Mutations in a minibinder against a YtxH domain-containing protein

The binder covers a long, mostly helical surface of its target, a YtxH domain-containing protein. One stretch is largely nonpolar, while another mixes aliphatic side chains with charged ones.

Target sequence: MSVNEWVALSVGVTTLVGAAAMGVRHLVKHYLAELKPNGGSSIKDKVKDIDSKVDKLESRIDEIYRLLLEKK

Starting binder, 89 residues in three helices: MFKRIKKFILKFLKKIRKFIAKTSKSSGAKKVAKKLDKEIKKTYKKIKGSDDDEDDDAYGALKLAEMFIDLLRKLVKILIKALKKAKKS

The two are predicted to dock like this:
């Protein structure tokens, strides 16, 4: 199995996923929450849920990078 | 807003599928790539078939964002599992 393919796939997908997650966090916090300042609790709850999911995703992305660096 | 976010997500999913296919040529990498692609395809179809039927456009956009994040979490989970397997053997 090619080590370069594993590294390229893992780094590439993780980087794209990280960038998308940061984009989603920015979108949710900047635009969607502010569009409805008196929005119902369901909007605030959804924003909170998404932000929490992004935090957990960032931790898992860090785990991927650690696993890749430890391979040496 | 719903339409813009939907369009962005669908474009991103196309790009990542393309990257995965381009990068996975060995049989081992193809196996992981197939798992990733299967999940991406499922979400792509769900999002593409979705319509903004919410009274509040912002809530509809949040639902799209959540579906997208849930997919990203699944992809990372697949990668972590595969990496741990590779290190263990």

All structures and binding outcomes here are a model's predictions, and none is an experimental measurement. Each trial mutates the incumbent, the best binder so far, and is compared with it.

1. I20W/E66W changes I20, which rests on target L9 and V13, and E66, which forms salt bridges with target K46 and K53. Computed binding goes down sharply. W20 keeps the same partners, while W66 hydrogen-bonds to target D49 but loses both bridges. Lost charge pairing and added bulk may both contribute.

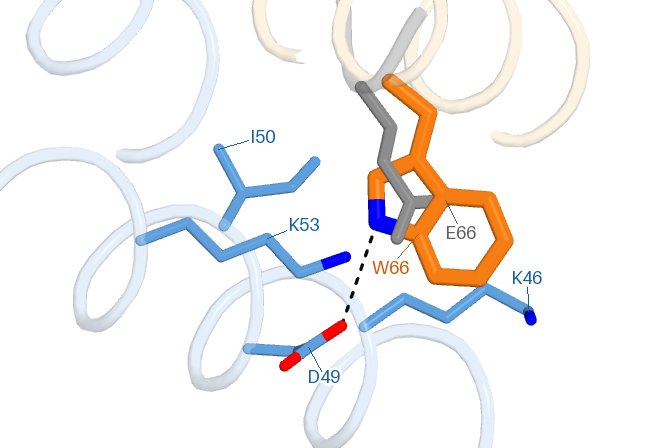
E66W beside target K46, D49, I50 and K53, with the old side chain gray, the new one orange and target residues blue. Each close-up shows one of several predicted models, with close polar atoms joined by dashes; the text follows the consensus of the predictions, so the two can differ.

2. D56Y/Y59Q alters loop residue D56, which grazes target I43, and Y59, which lies against target S42 and K46. Predicted binding is essentially unchanged, and the incumbent stays. Y56 finds no lasting partner and Q59 meets target I43, suggesting that neither original side chain is essential.

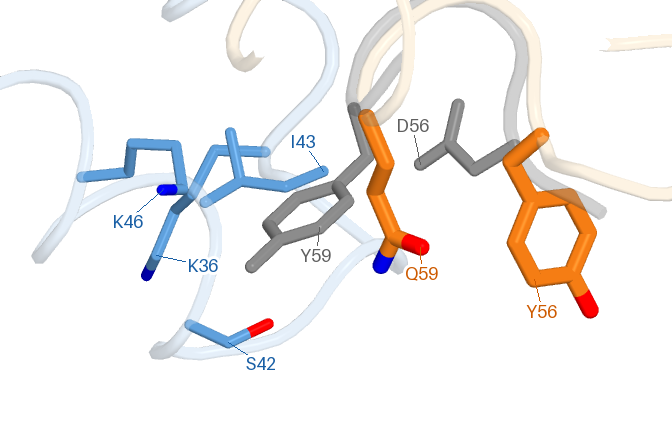
Y59Q and D56Y with target K36, S42, I43 and K46.

3. In F12M/L36F/D56P/L79R, F12 starts on target L16 and A20, and L79 on target S10, V13 and I64; L36 and D56 make only glancing contact. The variant is far less likely to bind, by the model. M12 loses target L16, F36 settles on V13, and P56 has no steady partner. R79 hydrogen-bonds to target S10 but leaves V13. A charge in this largely nonpolar site is one plausible cost.

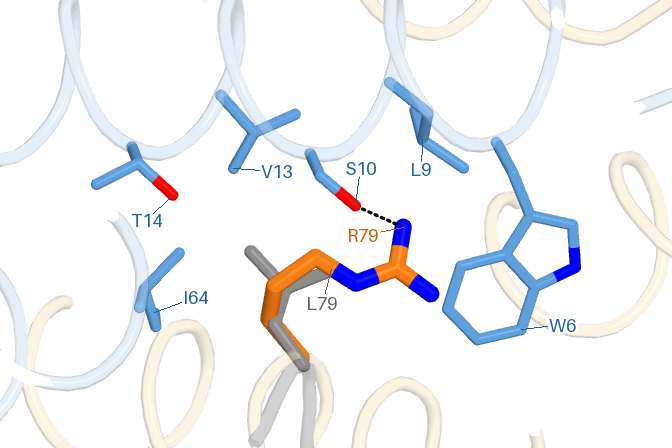
L79R among target W6, L9, S10, V13 and I64.

4. F12W/R17K/A61I/E66D revisits F12, on target L16 and A20, and E66, paired with target K46 and K53; R17 and A61 lack steady contacts. Computed binding holds level, and nothing is retained. W12 adds target A19, I61 reaches Y31, and D66 keeps the K53 bridge alone. An aromatic ring at 12 and an acid at 66 may preserve what matters.

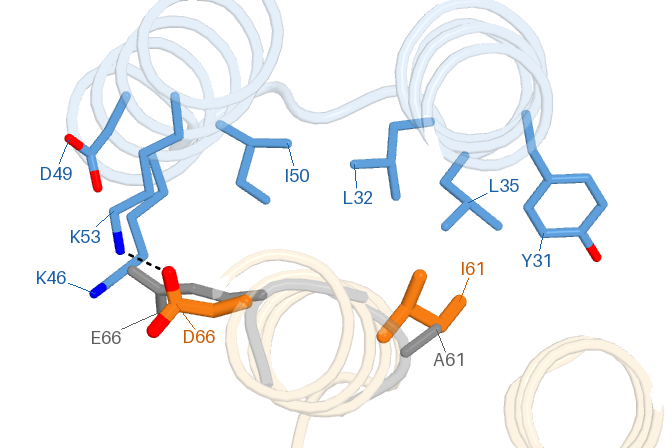
E66D and A61I with target Y31, K46, D49 and K53.

5. A29S/I80M/L83I/K87R changes A29, barely touching target E5 and L9, and three helix 3 residues: I80 on target R60, E63 and I64; L83 on W6, I64, L67 and L68; and K87 on L67 and E70. The model finds no appreciable difference, so the incumbent stands. S29 hydrogen-bonds to target E5, M80 trades R60 for L67, I83 loses W6 and L68, and R87 keeps the E70 salt bridge. Gains and losses may cancel.

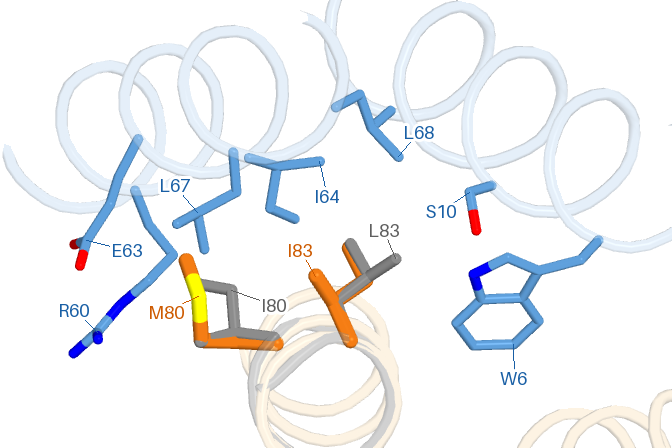
L83I and I80M with target W6, E63, I64, L67 and L68.

6. L36V/A65L/V76A acts on L36, which brushes target L9 and V13; A65, which brushes V24, V28 and I50; and V76, seated against L57, R60 and I64. Predicted binding is about the same, and the mutations are dropped. V36 loses contact and A76 keeps only target R60, perhaps offset by L65 reaching V24 and L27.

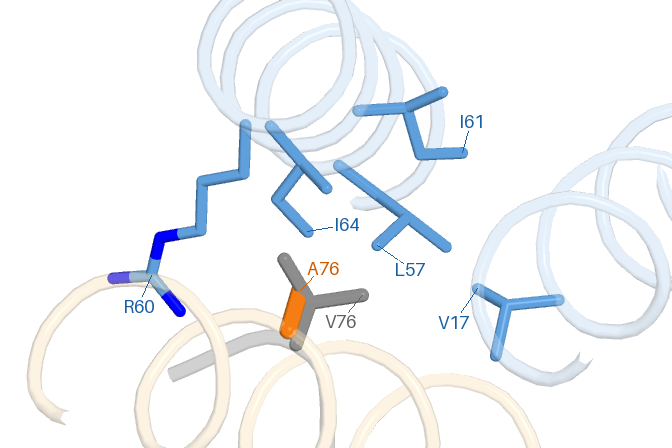
V76A with target L57, R60 and I64.

7. F68R/I69L replaces neighbors in helix 3, F68 on target A20 and V24, and I69 on target A21, V24, K53 and V54. The pair is predicted to diminish binding. R68 retains only target V24, while L69 exchanges A21 for I50. Arginine is the likelier culprit, since this nonpolar patch offers its charge no partner.

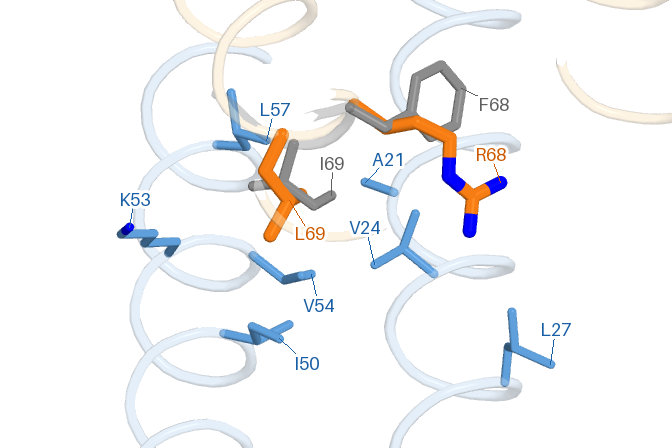
I69L and F68R with target A21, V24, I50, K53 and V54.

8. E66W/I69V/A82R changes E66, bridged to target K46 and K53; I69, on A21, V24, K53 and V54; and A82, on W6. Computed binding goes down. V69 keeps only target V24 and K53, and R82 stays on W6. W66 again forfeits both salt bridges, a possible cause shared with trial 1.

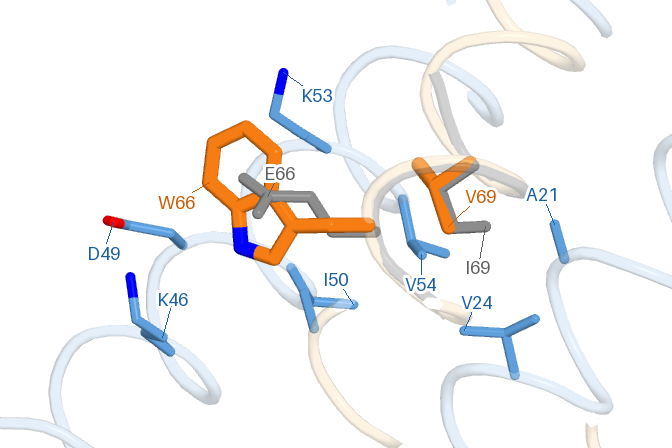
E66W and I69V with target V24, K46, D49, K53 and V54.

9. A29V/A58V/L83I alters A29, lightly touching target E5 and L9; A58, lightly touching L32 and L35; and L83, on W6, I64, L67 and L68. The combination is predicted to boost binding and becomes the incumbent. V29 lies against target E5 and W6, V58 against L32, L35 and I43, and I83 gives up W6. The valines plausibly fill space that alanine left open, though neither is tested alone.

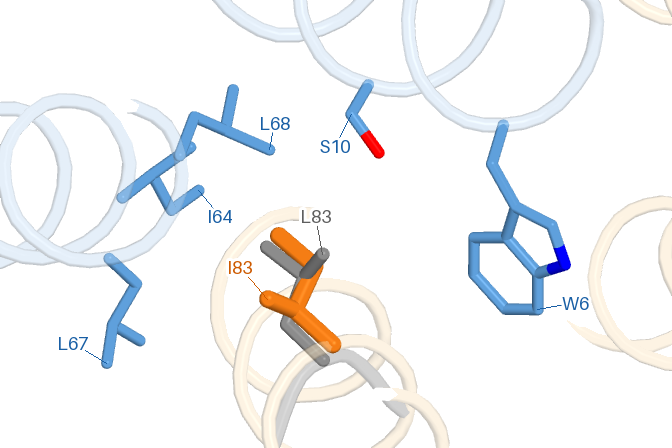
L83I with target W6, I64, L67 and L68.

10. In M1S/G28S/L72Q/A82G, M1 initially covers target Y31, L32 and L35, and L72 sits among target V17, A20, A21 and L57. G28 grazes target W6, and A82 rests on it. Computed binding goes up, and all four mutations carry forward. S1, S28 and G82 make only faint contact. Q72 keeps leucine's partners and hydrogen-bonds to the backbone of target A21, which may help, although its share cannot be separated.

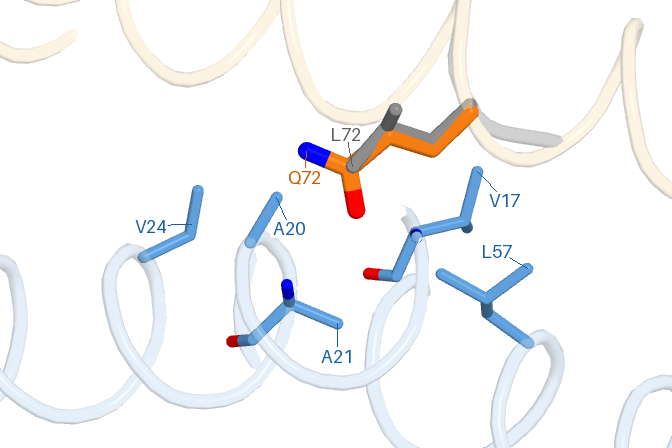
L72Q among target V17, A20, A21 and L57.

11. L62V/F68Y/L79F changes L62, nestled among target V28, Y31, I43, K46, V47 and I50; F68, on A20 and V24; and L79, on S10, V13 and I64. These mutations are predicted to diminish binding greatly. Y68 keeps its partners, F79 trades target I64 for L9, and V62 touches only K46. Valine seems too short to fill leucine's pocket.

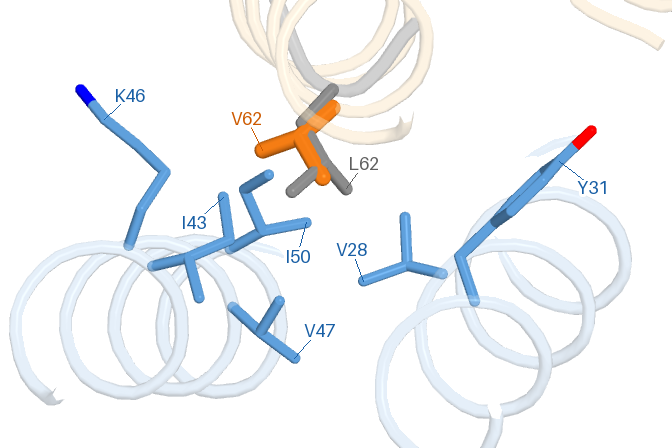
L62V with target V28, Y31, I43, K46, V47 and I50.

12. F12M/S28P/L62V shortens the same pocket leucine and replaces F12, on target L16 and A20, and S28, skimming S2 and W6. By the model, this variant is less likely to bind. V62 again retains only target K46, M12 loses L16, and P28 hardly touches W6. Reduced nonpolar packing at 62 and 12 is the probable reason.

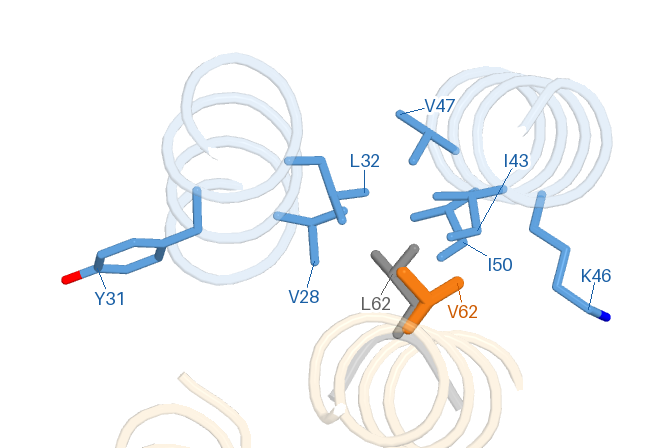
L62V with target V28, I43, K46, V47 and I50.

13. L36M/A61I changes L36, now on target L9, and A61, now on target Y31. Computed binding rises, making this the incumbent. M36 extends to target V13 and I61 to L27, each keeping its earlier partner. Wider nonpolar coverage probably helps, but A61I also appears in the neutral trial 4, so neither mutation can claim the gain.

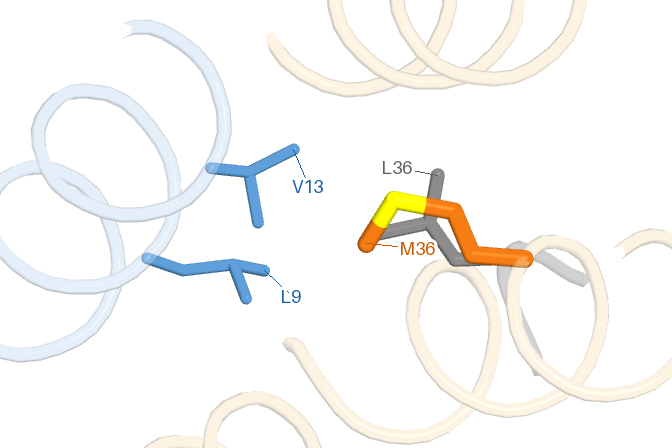
L36M with target L9 and V13.

14. Y59M/I69V replaces Y59, hydrogen-bonded to target S42 and touching I43, and I69, on target A21, K53 and V54. Predicted binding scarcely moves, and the incumbent remains. M59 lies along target S42, I43 and K46, while V69 swaps A21 for V24. This apparent tolerance of V69 points toward E66W or A82R as the problem in trial 8.

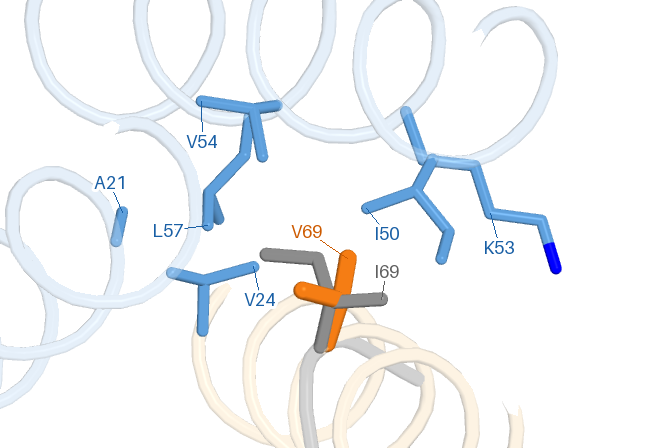
I69V with target A21, V24, K53 and V54.

15. S26G/D70E/L79F/K87I alters S26, hydrogen-bonded to target E5; D70, paired with K53; L79, on L9, S10, V13 and I64; and K87, bonded to E70 and the L67 backbone. Computed binding falls steeply. G26 keeps only its backbone bond, E70 and I87 of the binder lose their salt bridges, and F79 leaves target V13. Any could contribute, though L79F also accompanies the large loss in trial 11.

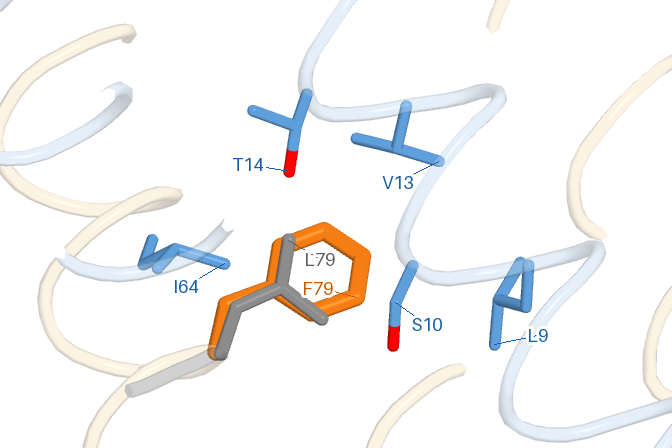
L79F with target L9, S10, V13 and I64.

16. T23S/A86L changes T23, in slight contact with target E5 and L9, and A86, on target W6. The variant is about as likely to bind, by the model, and is not kept. S23 meets target L9 and L86 adds target M1, peripheral contacts that apparently count for little.

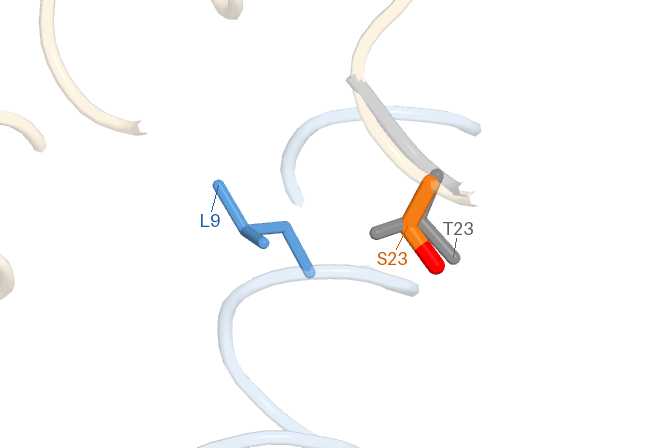
T23S beside target L9.

17. L62K/L79M replaces L62, among target V28, I43, K46, V47 and I50, and L79, among target L9, S10, V13 and I64. The model predicts much weaker binding. M79 loses target V13, K62 touches only K46, and binder E66 loses its bridge to that residue. Lysine probably suits neither the hydrophobic pocket nor the neighboring positive charge.

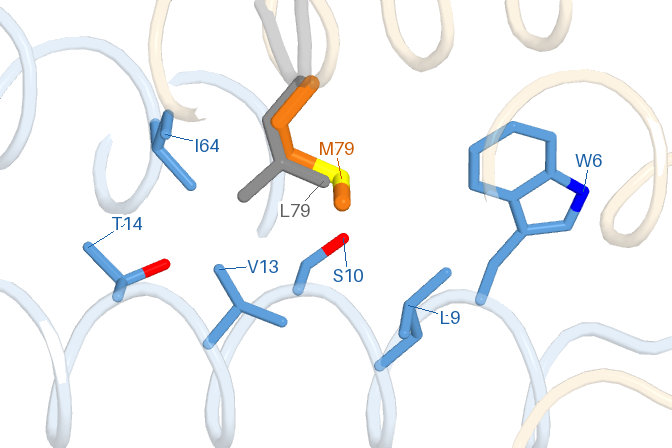
L79M with target L9, S10, V13 and I64.

18. S26N/I80V changes S26, hydrogen-bonded to target E5, and I80, on target R60, E63 and I64. Computed binding stays level, leaving the incumbent in place. N26 loses the hydrogen bonds and V80 loses target R60, so these contacts appear dispensable.

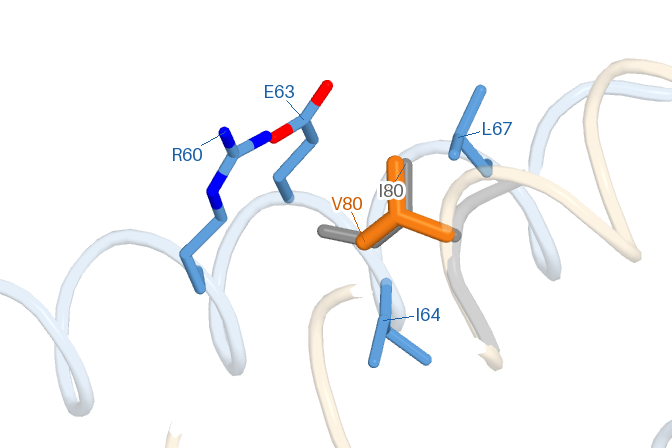
I80V with target R60, E63 and I64.

19. F12V/K87D replaces F12, on target L16 and A20, and K87, bonded to target E70 and the L67 backbone. The pair is predicted to diminish binding. V12 has no steady contact, and D87 pairs with target K71 instead of E70. The new salt bridge seemingly cannot make up for the lost contacts.

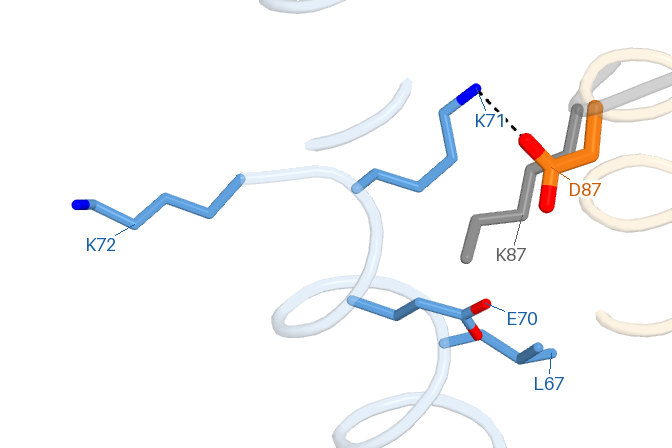
K87D with target L67, E70, K71 and K72.

The best design is that of trial 13, carrying M1S/G28S/A29V/L36M/A58V/A61I/L72Q/A82G/L83I. Its modelled interface is confident, and it is predicted to bind far better than the starting binder.

Final sequence: SFKRIKKFILKFLKKIRKFIAKTSKSSSVKKVAKKMDKEIKKTYKKIKGSDDDEDDDVYGILKLAEMFIDLQRKLVKILIKGIKKAKKS

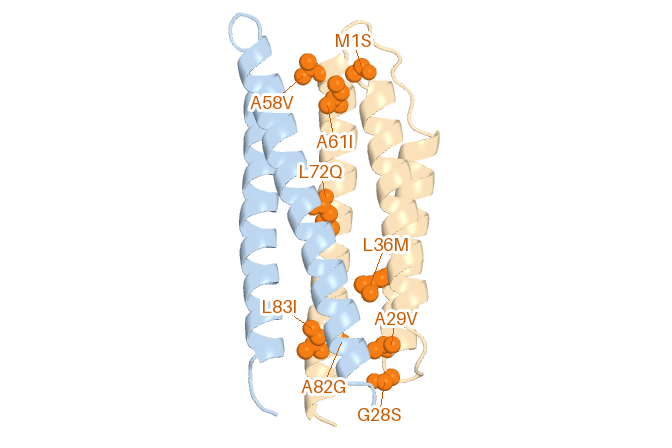
The final complex, with the target pale blue, the binder pale orange and side chains that differ from the start as orange spheres.

The predictions favor leucine at binder position 62, filling the pocket of target V28, I43, V47 and I50, and at 79, between target V13 and I64. Every replacement at either site accompanies a computed loss, though always alongside other mutations. They also favor aromatic residues at binder 12 and 68, over target L16, A20 and V24, an acid at 66 facing target K53, and a basic residue at 87 near target E70.

Predicted gains come with valine at binder 29 and 58, methionine at 36 and isoleucine at 61, which extend nonpolar contact, and with glutamine at 72, which reaches the target backbone. Binder positions 59 and 80 appear permissive. The changes to avoid, by the model, are charges at the nonpolar sites 62, 68 and 79, smaller side chains at 12 and 62, and tryptophan in place of the acid at 66.